Designing a minibinder against a hydrogenase accessory protein

The surface our binder covers is mostly helical, with greasy side chains lying among charged ones and a short loop alongside. It belongs to a hydrogenase accessory protein from an unclassified Sinorhizobium. Every structure and outcome here comes from computational prediction, and none from experiment.

The target: MPSAVVRALSERVRLPVVDETNIDVFLASTTGEPVNAVLFFTGDPSQRPEVDDVAVILPELLRLFRGRLRGAVVRRTAEDKLKTRFNVVVMPSLVVTWRDQLVGVLGNVRDWSEYIEKIGACLAPDAPVVVPSGGPQVVMPVPAGEIVR

The 66-residue starting binder: FKYLKRFVKKMNKEEAKKFIRYVAEFFIEFEGDRELARRIVERLAKAAGIDPKEAEKILKEVIEEQ

Structure prediction before any mutation:
């Protein structure tokens, strides 16, 4: 059961809600859309009320990176199905991707400056791709300034 | 909302005012809860060391934009 604050993200802010059926369509960019996305894994608000702090700041983070970052909320019922793919160990988490590839995971609540610094680093053209821990353990070395997909 | 308070404590006052204005907008526009917005703005302003009169002005400006 999402909190009122988390529900506002989809209902009033109009962020897409993603699950296993539509996430690859969301992550695939179309012409004119940013190739980077942030996925919000919320978890259970009754156990981790700090999820609401992250929900409040997410639209402002998207505004600060406007033109470079798209955002979505992960449907609660899909979180267990998607967490291994995106290396999510704790919730709440913000996951940064490049198209369908994992670039970074910010688990738990971080300092404001840390969100800015780490998300910004994930958007750099040479950001390394992270291999999910639950998938095949193949290290894909990527030369600086190039990402092979 | 204890992390929002932590955030504004580490900001300079101009950054904190912008952040507080954003938070007020969130709760008024997206949650539609003016009393909660007032309480949160008061708490964040106190944490940031912002004059209560200035915090009230921020809240009034956001409300008037509705």
């Amino acid at each position: 059961m999402p909190s009122a604050v988390v529900r506002a993200l989809s209902e009033r802010v109009r962020l897409p809600v993603v699950d296993e059926t539509n996430i690859d369509v969301f992550l695939a960019s179309t012409t004119g859309e940013p190739v980077n996305a942030v996925l919000f894994f919320t978890g259970d608000p009754s156990q981790r009320p700090e999820v609401d702090d992250v929900a409040v700041i997410l639209p402002e983070l998207l505004r600060l990176f406007r033109g470079r970052l798209r955002g979505a909320v992960v449907r609660r019922t899909a979180e267990d199905k998607l967490k291994t793919r995106f290396n999510v160990v704790v919730m709440p988490s913000l996951v940064v991707t490049w198209r369908d590839q994992l670039v970074g995971v910010l688990g738990n609540v971080r300092d404001w400056s840390e969100y800015i610094e780490k998300i910004g680093a994930c958007l750099a053209p040479d950001a390394p791709v992270v291999v999910p821990s639950g998938g095949p353990q193949v290290v894909m070395p990527v030369p600086a300034g190039e990402i092979v997909r | 909302f204890k992390y929002l308070k932590r955030f504004v404590k580490k900001m300079n006052k101009e950054e904190a005012k912008k952040f507080i204005r954003y938070v007020a907008e969130f709760f008024i526009e997206f949650e539609g809860d003016r009393e909660l917005a007032r309480r949160i703005v008061e708490r964040l302003a106190k944490a940031a060391g912002i004059d209560p009169k200035e915090a009230e002005k921020i809240l009034k400006e956001v409300i008037e934009e509705q």

The binder's N-terminus and first helix lie against target D53, V56, I57 and the stretch from V109 to W112. Its second helix runs across target I57, V56 and E60 toward V5, R12 and V13. Substitutions are always in the binder, and each candidate is compared with the baseline, the best design so far.

Candidate 1. F1H with Y22R is predicted to bind far worse. At the binder's tip, histidine hydrogen-bonds to target D53 but gives up phenylalanine's packing on D52 and V56. In the second helix, Y22 packs on target V56 and E60 and hydrogen-bonds to the V56 backbone. Arginine loses all this and sits near target R63, where like charges may repel.

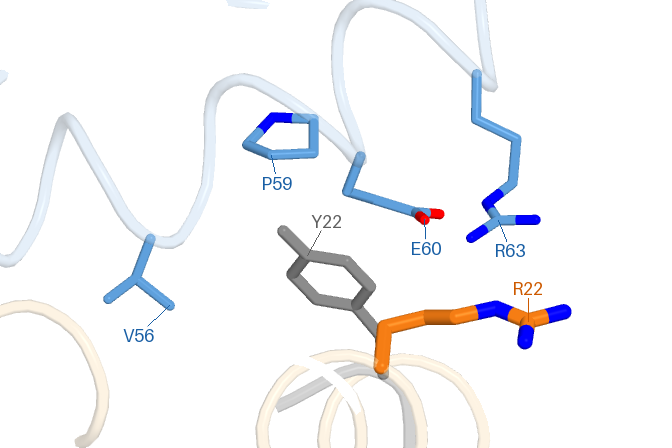
Y22R near target V56, E60 and R63, with the old side chain gray, the new one orange and target residues blue. These views use one predicted model apiece and draw its polar contacts as dashes; only those that persist from model to model count as bonds in the text.

Candidate 2. F27L and E31K are expected to reduce affinity. Leucine loses the ring's contact with target V56, perhaps for lack of reach. Lysine packs on target V5, which glutamate only grazes, but that apparently does not compensate.

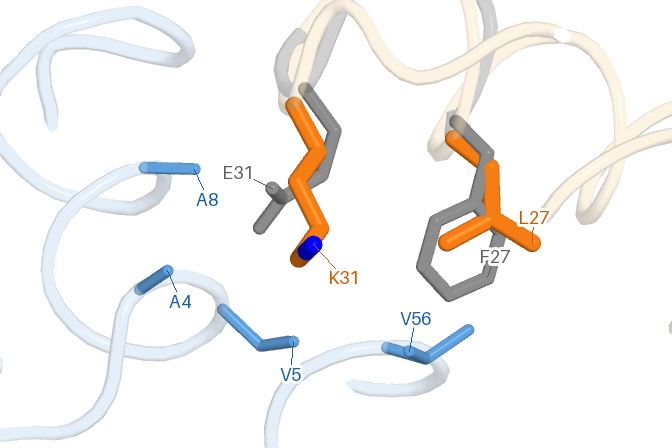
F27L and E31K beside target A4, V5, A8 and V56.

Candidate 3. With F1I and L4Y, predicted binding is much worse. Both original residues pack on target D53 and V56, and tyrosine might crowd that corner. No reliable pose emerges, so this remains a guess.

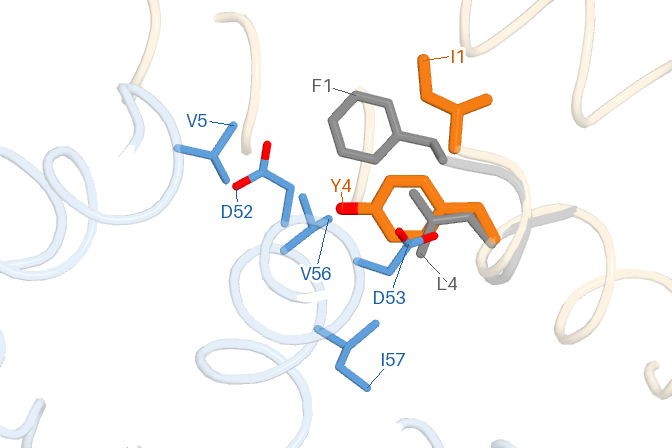
F1I and L4Y, laid onto the baseline pose, near target D52, D53 and V56.

Candidate 4. Y3S plus F27M is expected to reduce affinity sharply. In the first helix, Y3 spans target E50, D53 and V109, whereas little serine reaches only D53, albeit with an extra hydrogen bond. Methionine barely brushes target V56. Both positions cover less surface, a plausible cause.

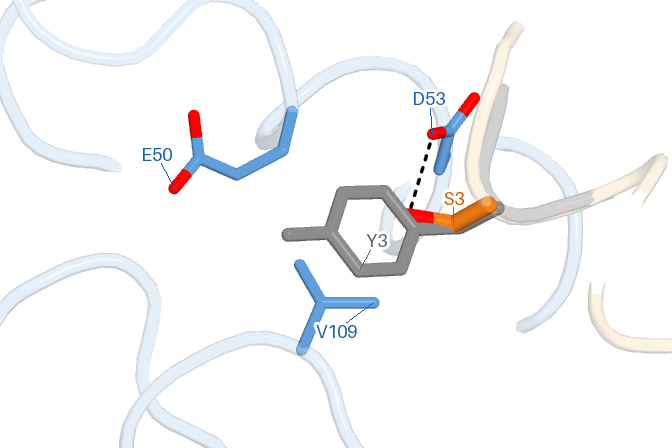
Y3S with target E50, D53 and V109.

Candidate 5. The pair K2E and Y22E is predicted to bind far worse. Position 2 hardly meets the target either way. E22 forms a salt bridge with target R63 but abandons V56, suggesting that a charge pair is a poor trade for the ring's packing.

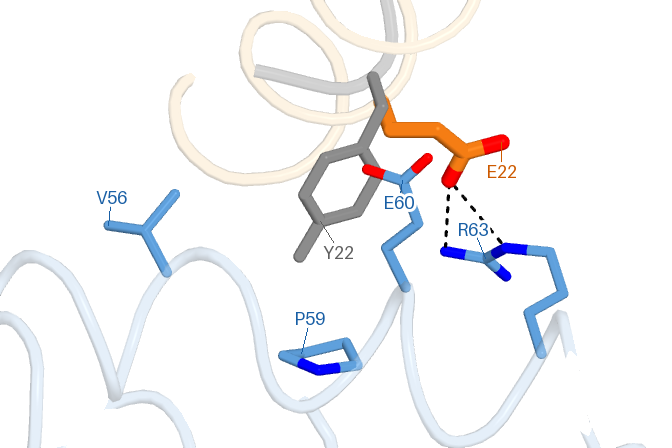
Y22E among target V56, E60 and R63.

Candidate 6. For F1R with Y22S, we expect a large drop in affinity. Both substitutions replace a ring resting on target V56 with a polar side chain. That may strip nonpolar cover, but the pose is too uncertain to tell.

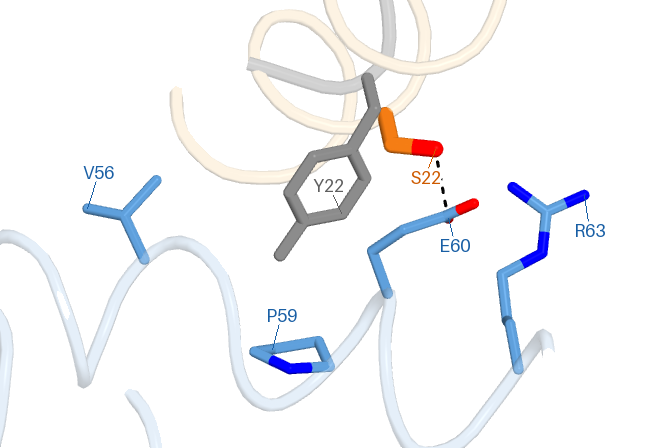
Y22S near target V56, P59 and E60.

Candidate 7. Y3R and E29D together are predicted to bind much worse. Arginine forms a salt bridge with target E50, and aspartate forms one with target R12. However, backbone hydrogen bonds vanish between binder positions 3 and 4 and target D53, and between position 29 and R12. The added charge pairs seem not to repay those losses.

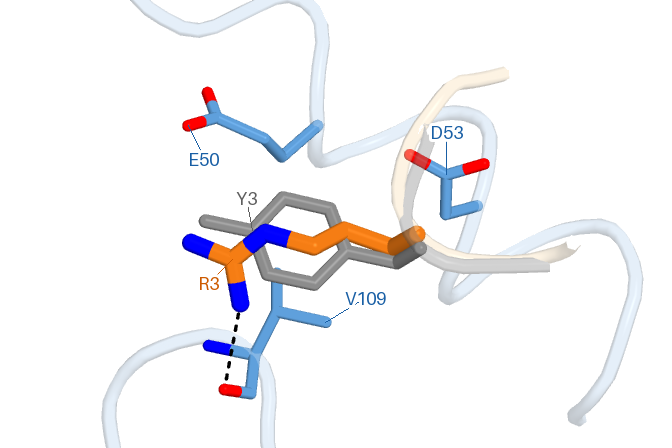
Y3R beside target E50, D53 and V109.

Candidate 8. Combining L4R with E29W is expected to cut affinity severely. A charge replaces the leucine on target D53 and V56, and a bulky ring replaces the glutamate by target R12. Without a dependable pose, contacts cannot explain the result.

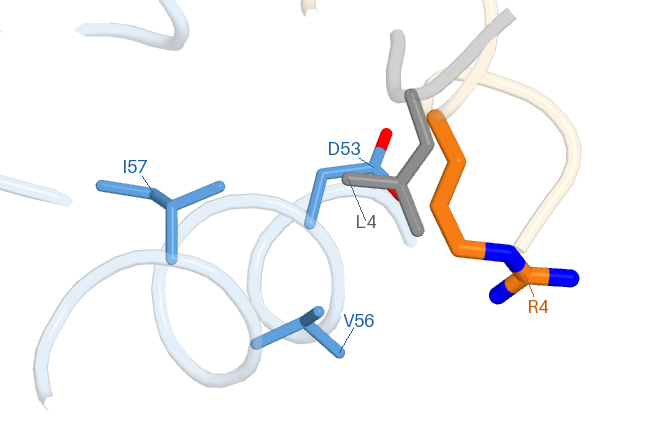
L4R near target D53, V56 and I57.

Candidate 9. Y22E returns with F30I, and the design is predicted to bind far worse. This time the glutamate lies close to target E60, a like charge. Isoleucine keeps target V13 and gains P59, but binder positions 29 and 30 both lose their backbone hydrogen bonds to target R12. Either site could be responsible.

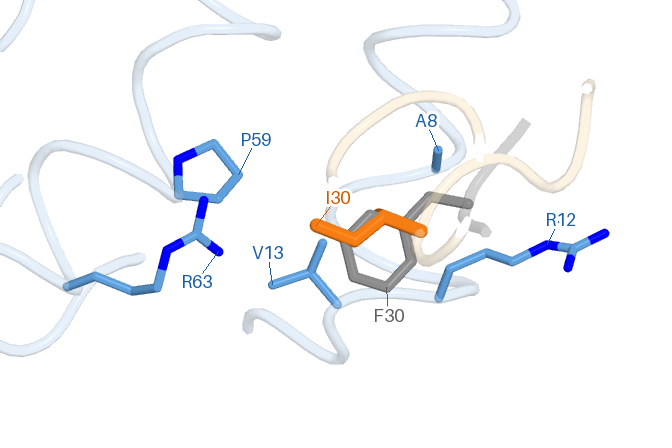
F30I among target R12, V13 and P59.

Candidate 10. F26L with E31M lowers expected affinity. F26 bridges target V5 and V56, while leucine reaches only V5. Methionine picks up target A4, but binder F1 and L4 lose their hold on target D53, so the cost may extend beyond the substituted helix.

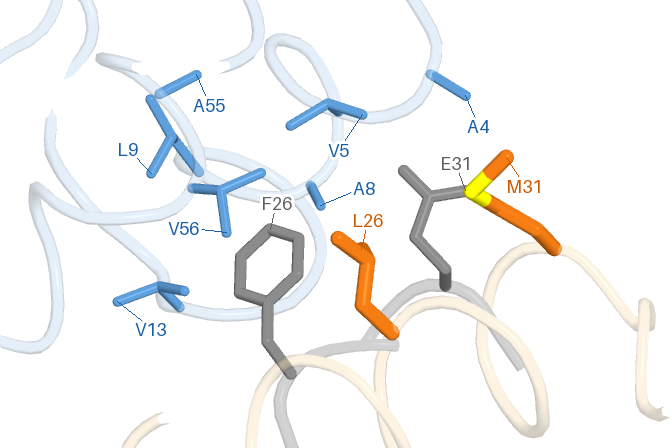
F26L and E31M near target A4, V5 and V56.

Candidate 11. With F7H and F26Y, the binder is predicted to bind much worse. F7, in the first helix, nestles against target I57, D111 and W112, and F26 lies between target valines. Both substitutions bring polarity into largely greasy surroundings, a possible explanation that the unreliable pose cannot confirm.

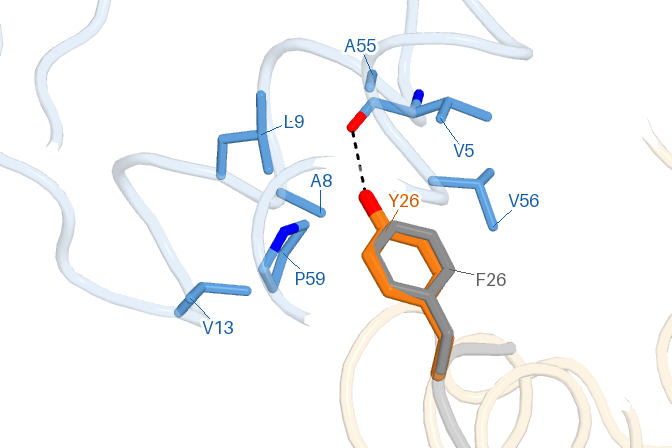
F26Y near target V5, A8 and V56.

Candidate 12. Y22H and F26M are expected to reduce affinity greatly. Yet histidine retains tyrosine's contacts and adds target P59, and methionine still touches target V5 and V56. The first helix rearranges some contacts, but nothing clearly explains so large a loss.

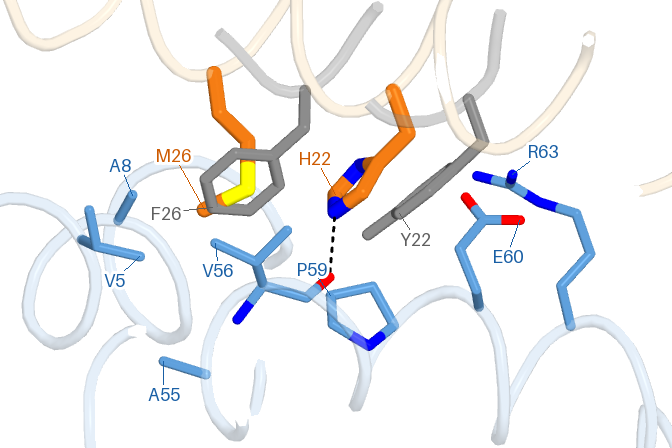
Y22H and F26M with target V5, V56, P59 and E60.

Candidate 13. F7W with Y22F leaves predicted affinity about the same, so we keep the baseline. Tryptophan extends to target D53, V109 and Y115 and hydrogen-bonds to the R110 backbone. Phenylalanine loses the hydrogen bond to target V56 but adds packing on I57 and P59. That bond may be dispensable, or the two effects may cancel.

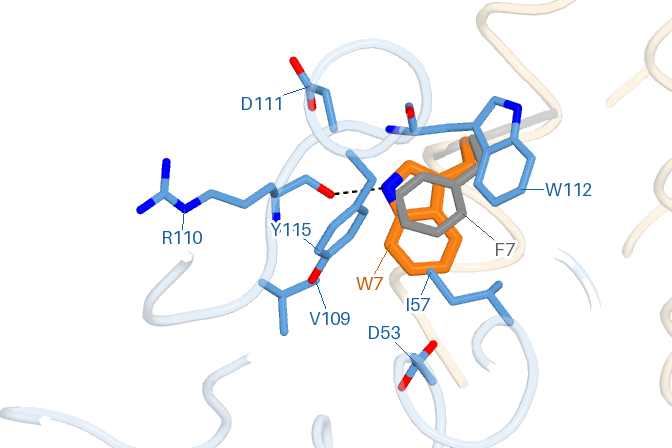
F7W among target I57, R110, W112 and Y115.

Candidate 14. Y3M plus F27W is predicted to bind far worse. Methionine trades target E50 for V54 and Y115, and tryptophan sits on target V5 instead of V56. Binder F1 also stops packing on target D52, D53 and V56, so the new contacts may come at the tip's expense.

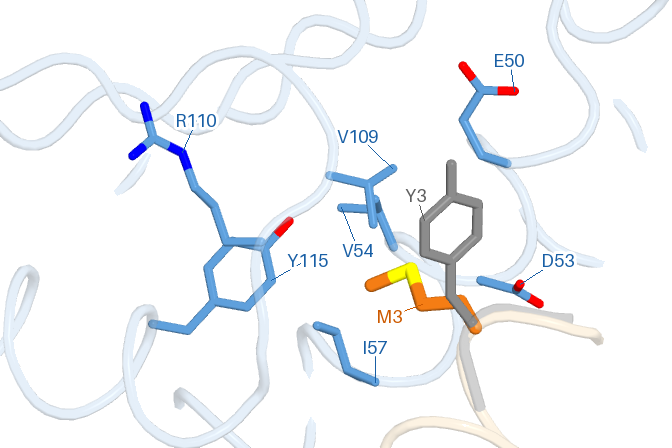
Y3M beside target D53, V54, V109 and Y115.

Candidate 15. For Y3A with F7L, expected affinity falls steeply. The first helix loses both the ring on target E50, D53 and V109 and the ring against target I57 and W112. No trustworthy pose results, and we cannot divide the blame.

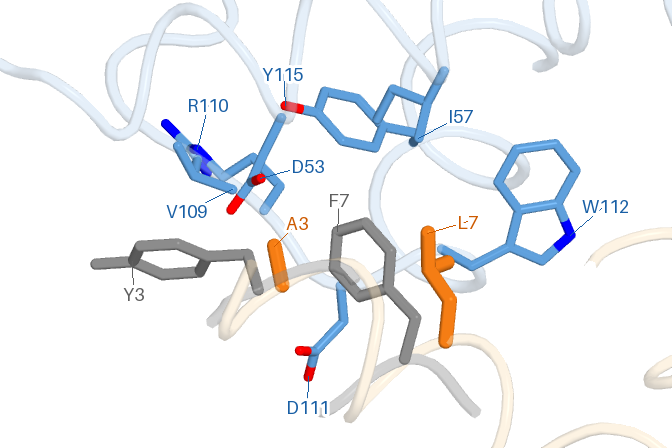
Y3A and F7L near target D53, I57, V109 and W112.

Candidate 16. F19T with R43K is expected to enhance affinity, and becomes the baseline. In the second helix, F19 packs on target I57 and W112, whereas threonine scarcely touches the target. Position 43, in the third helix, makes no steady contact in either form. The pose shifts: binder F7 gains target D53 and Y115, and binder Y22 gives up E60 and its hydrogen bond, now resting on V13, V56 and P59. Removing bulk may let the binder settle differently, though neither substitution is tested alone.

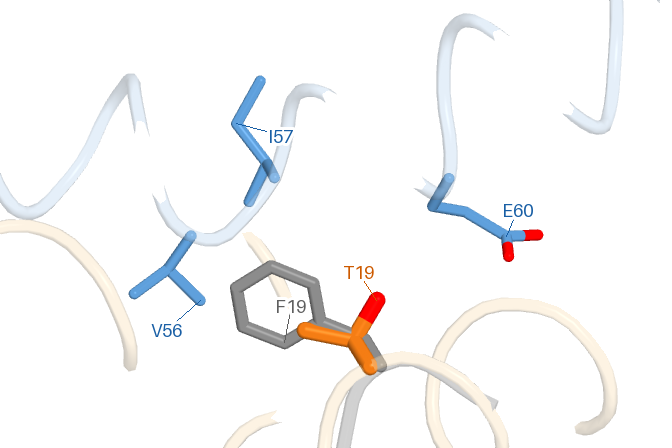
F19T near target V56, I57 and E60, with the old binder laid onto the new pose.

Candidate 17. Against this new baseline, Y22H with F30Q is predicted to bind much worse. Histidine leaves target V13, V56 and P59 for E60 and R63. Glutamine holds nothing steadily, where F30 packs on target A4, A8 and E11. The pose moves and binder F7 loses target D111 and W112, suggesting that these rings help seat the whole binder.

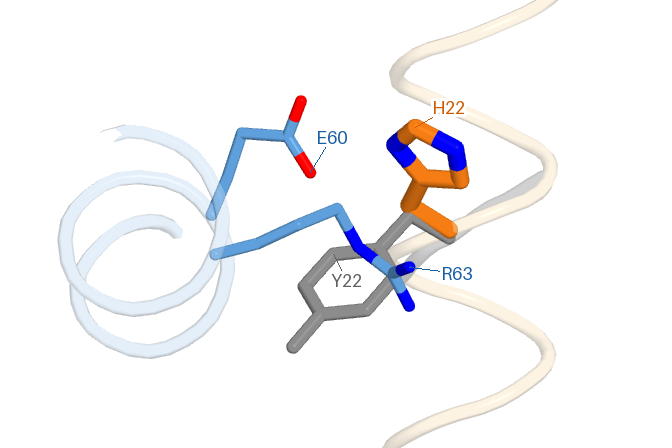
Y22H by target E60 and R63, with the old binder laid onto the new pose.

Candidate 18. F7K and Y22D are expected to reduce affinity drastically. They put charges where rings meet target I57 and W112, and V13, V56 and P59, respectively. Burying charge is generally costly, although there is no credible pose to check.

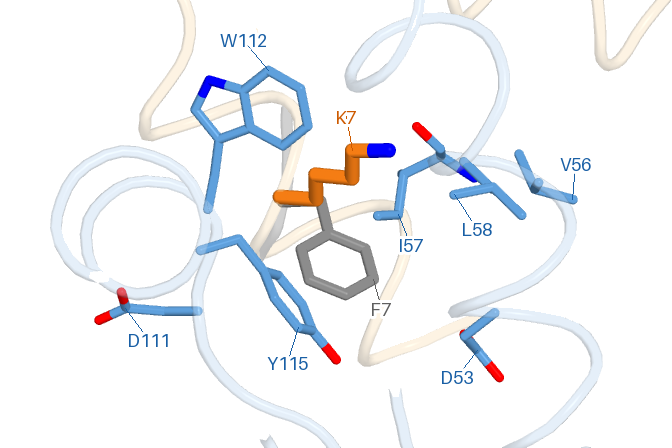
F7K, laid onto the baseline pose, near target I57, D111 and W112.

Candidate 19. F7L with E35K is predicted to bind better, and we carry both forward. Leucine releases target D53 and V109 but keeps I57, D111, W112 and Y115, so a smaller nonpolar side chain appears sufficient. Position 35, in the third helix, has no steady contact before or after, and the contacts do not show which substitution helps. F7L also appears in candidate 15, but there Y3 is missing and F19 is still present.

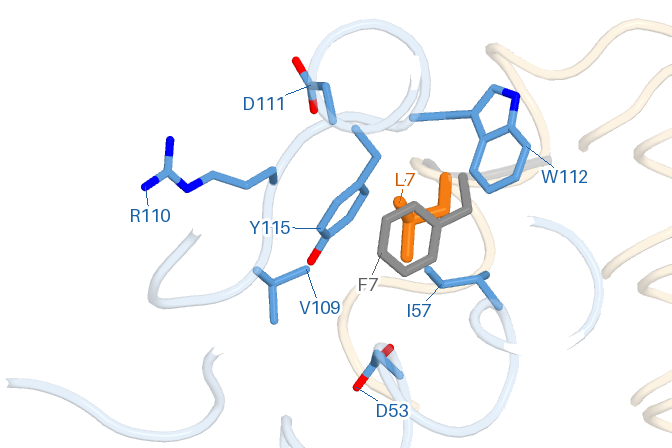
F7L against target I57, D111, W112 and Y115.

Candidate 19 is the best design overall, carrying F7L, F19T, E35K and R43K. It has a confidently modelled interface and is predicted to bind better than the start.

Its sequence: FKYLKRLVKKMNKEEAKKTIRYVAEFFIEFEGDRKLARRIVEKLAKAAGIDPKEAEKILKEVIEEQ

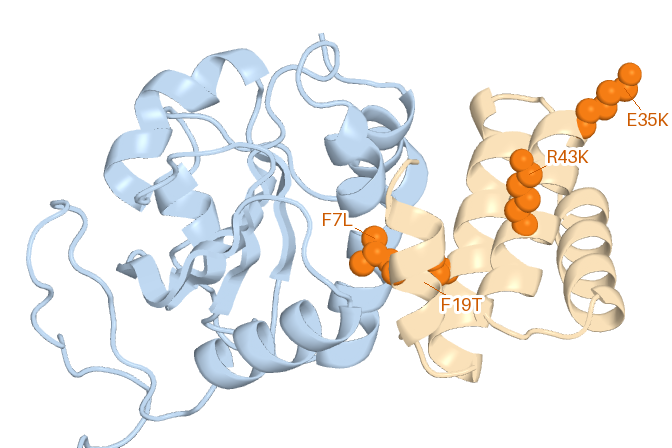
The final complex, with the target pale blue, the binder pale orange and side chains that differ from the start as orange spheres.

So what does this target want? With substitutions always paired, our lessons are inferences. The predictions favor binder F1, Y3 and L4 clustered around target D53, with backbone hydrogen bonds from positions 2 to 4 and packing on target V56 and V109. They favor a nonpolar side chain at binder position 7, where leucine suffices, joining M11 against target I57 and W112.

Along the binder's second helix, they favor a small residue at 19, tyrosine or perhaps phenylalanine at 22 over target V13, V56 and P59, and phenylalanines at 26 and 30 against target A4 and A8. Salt bridges accompany this packing, from binder R6, E14 and E29 to target D111, R63 and R12, respectively.

What the predictions disfavor is trading the binder's rings at 1, 3, 7, 22 and 30 for charged or more polar side chains, even when a new salt bridge or hydrogen bond comes with the trade.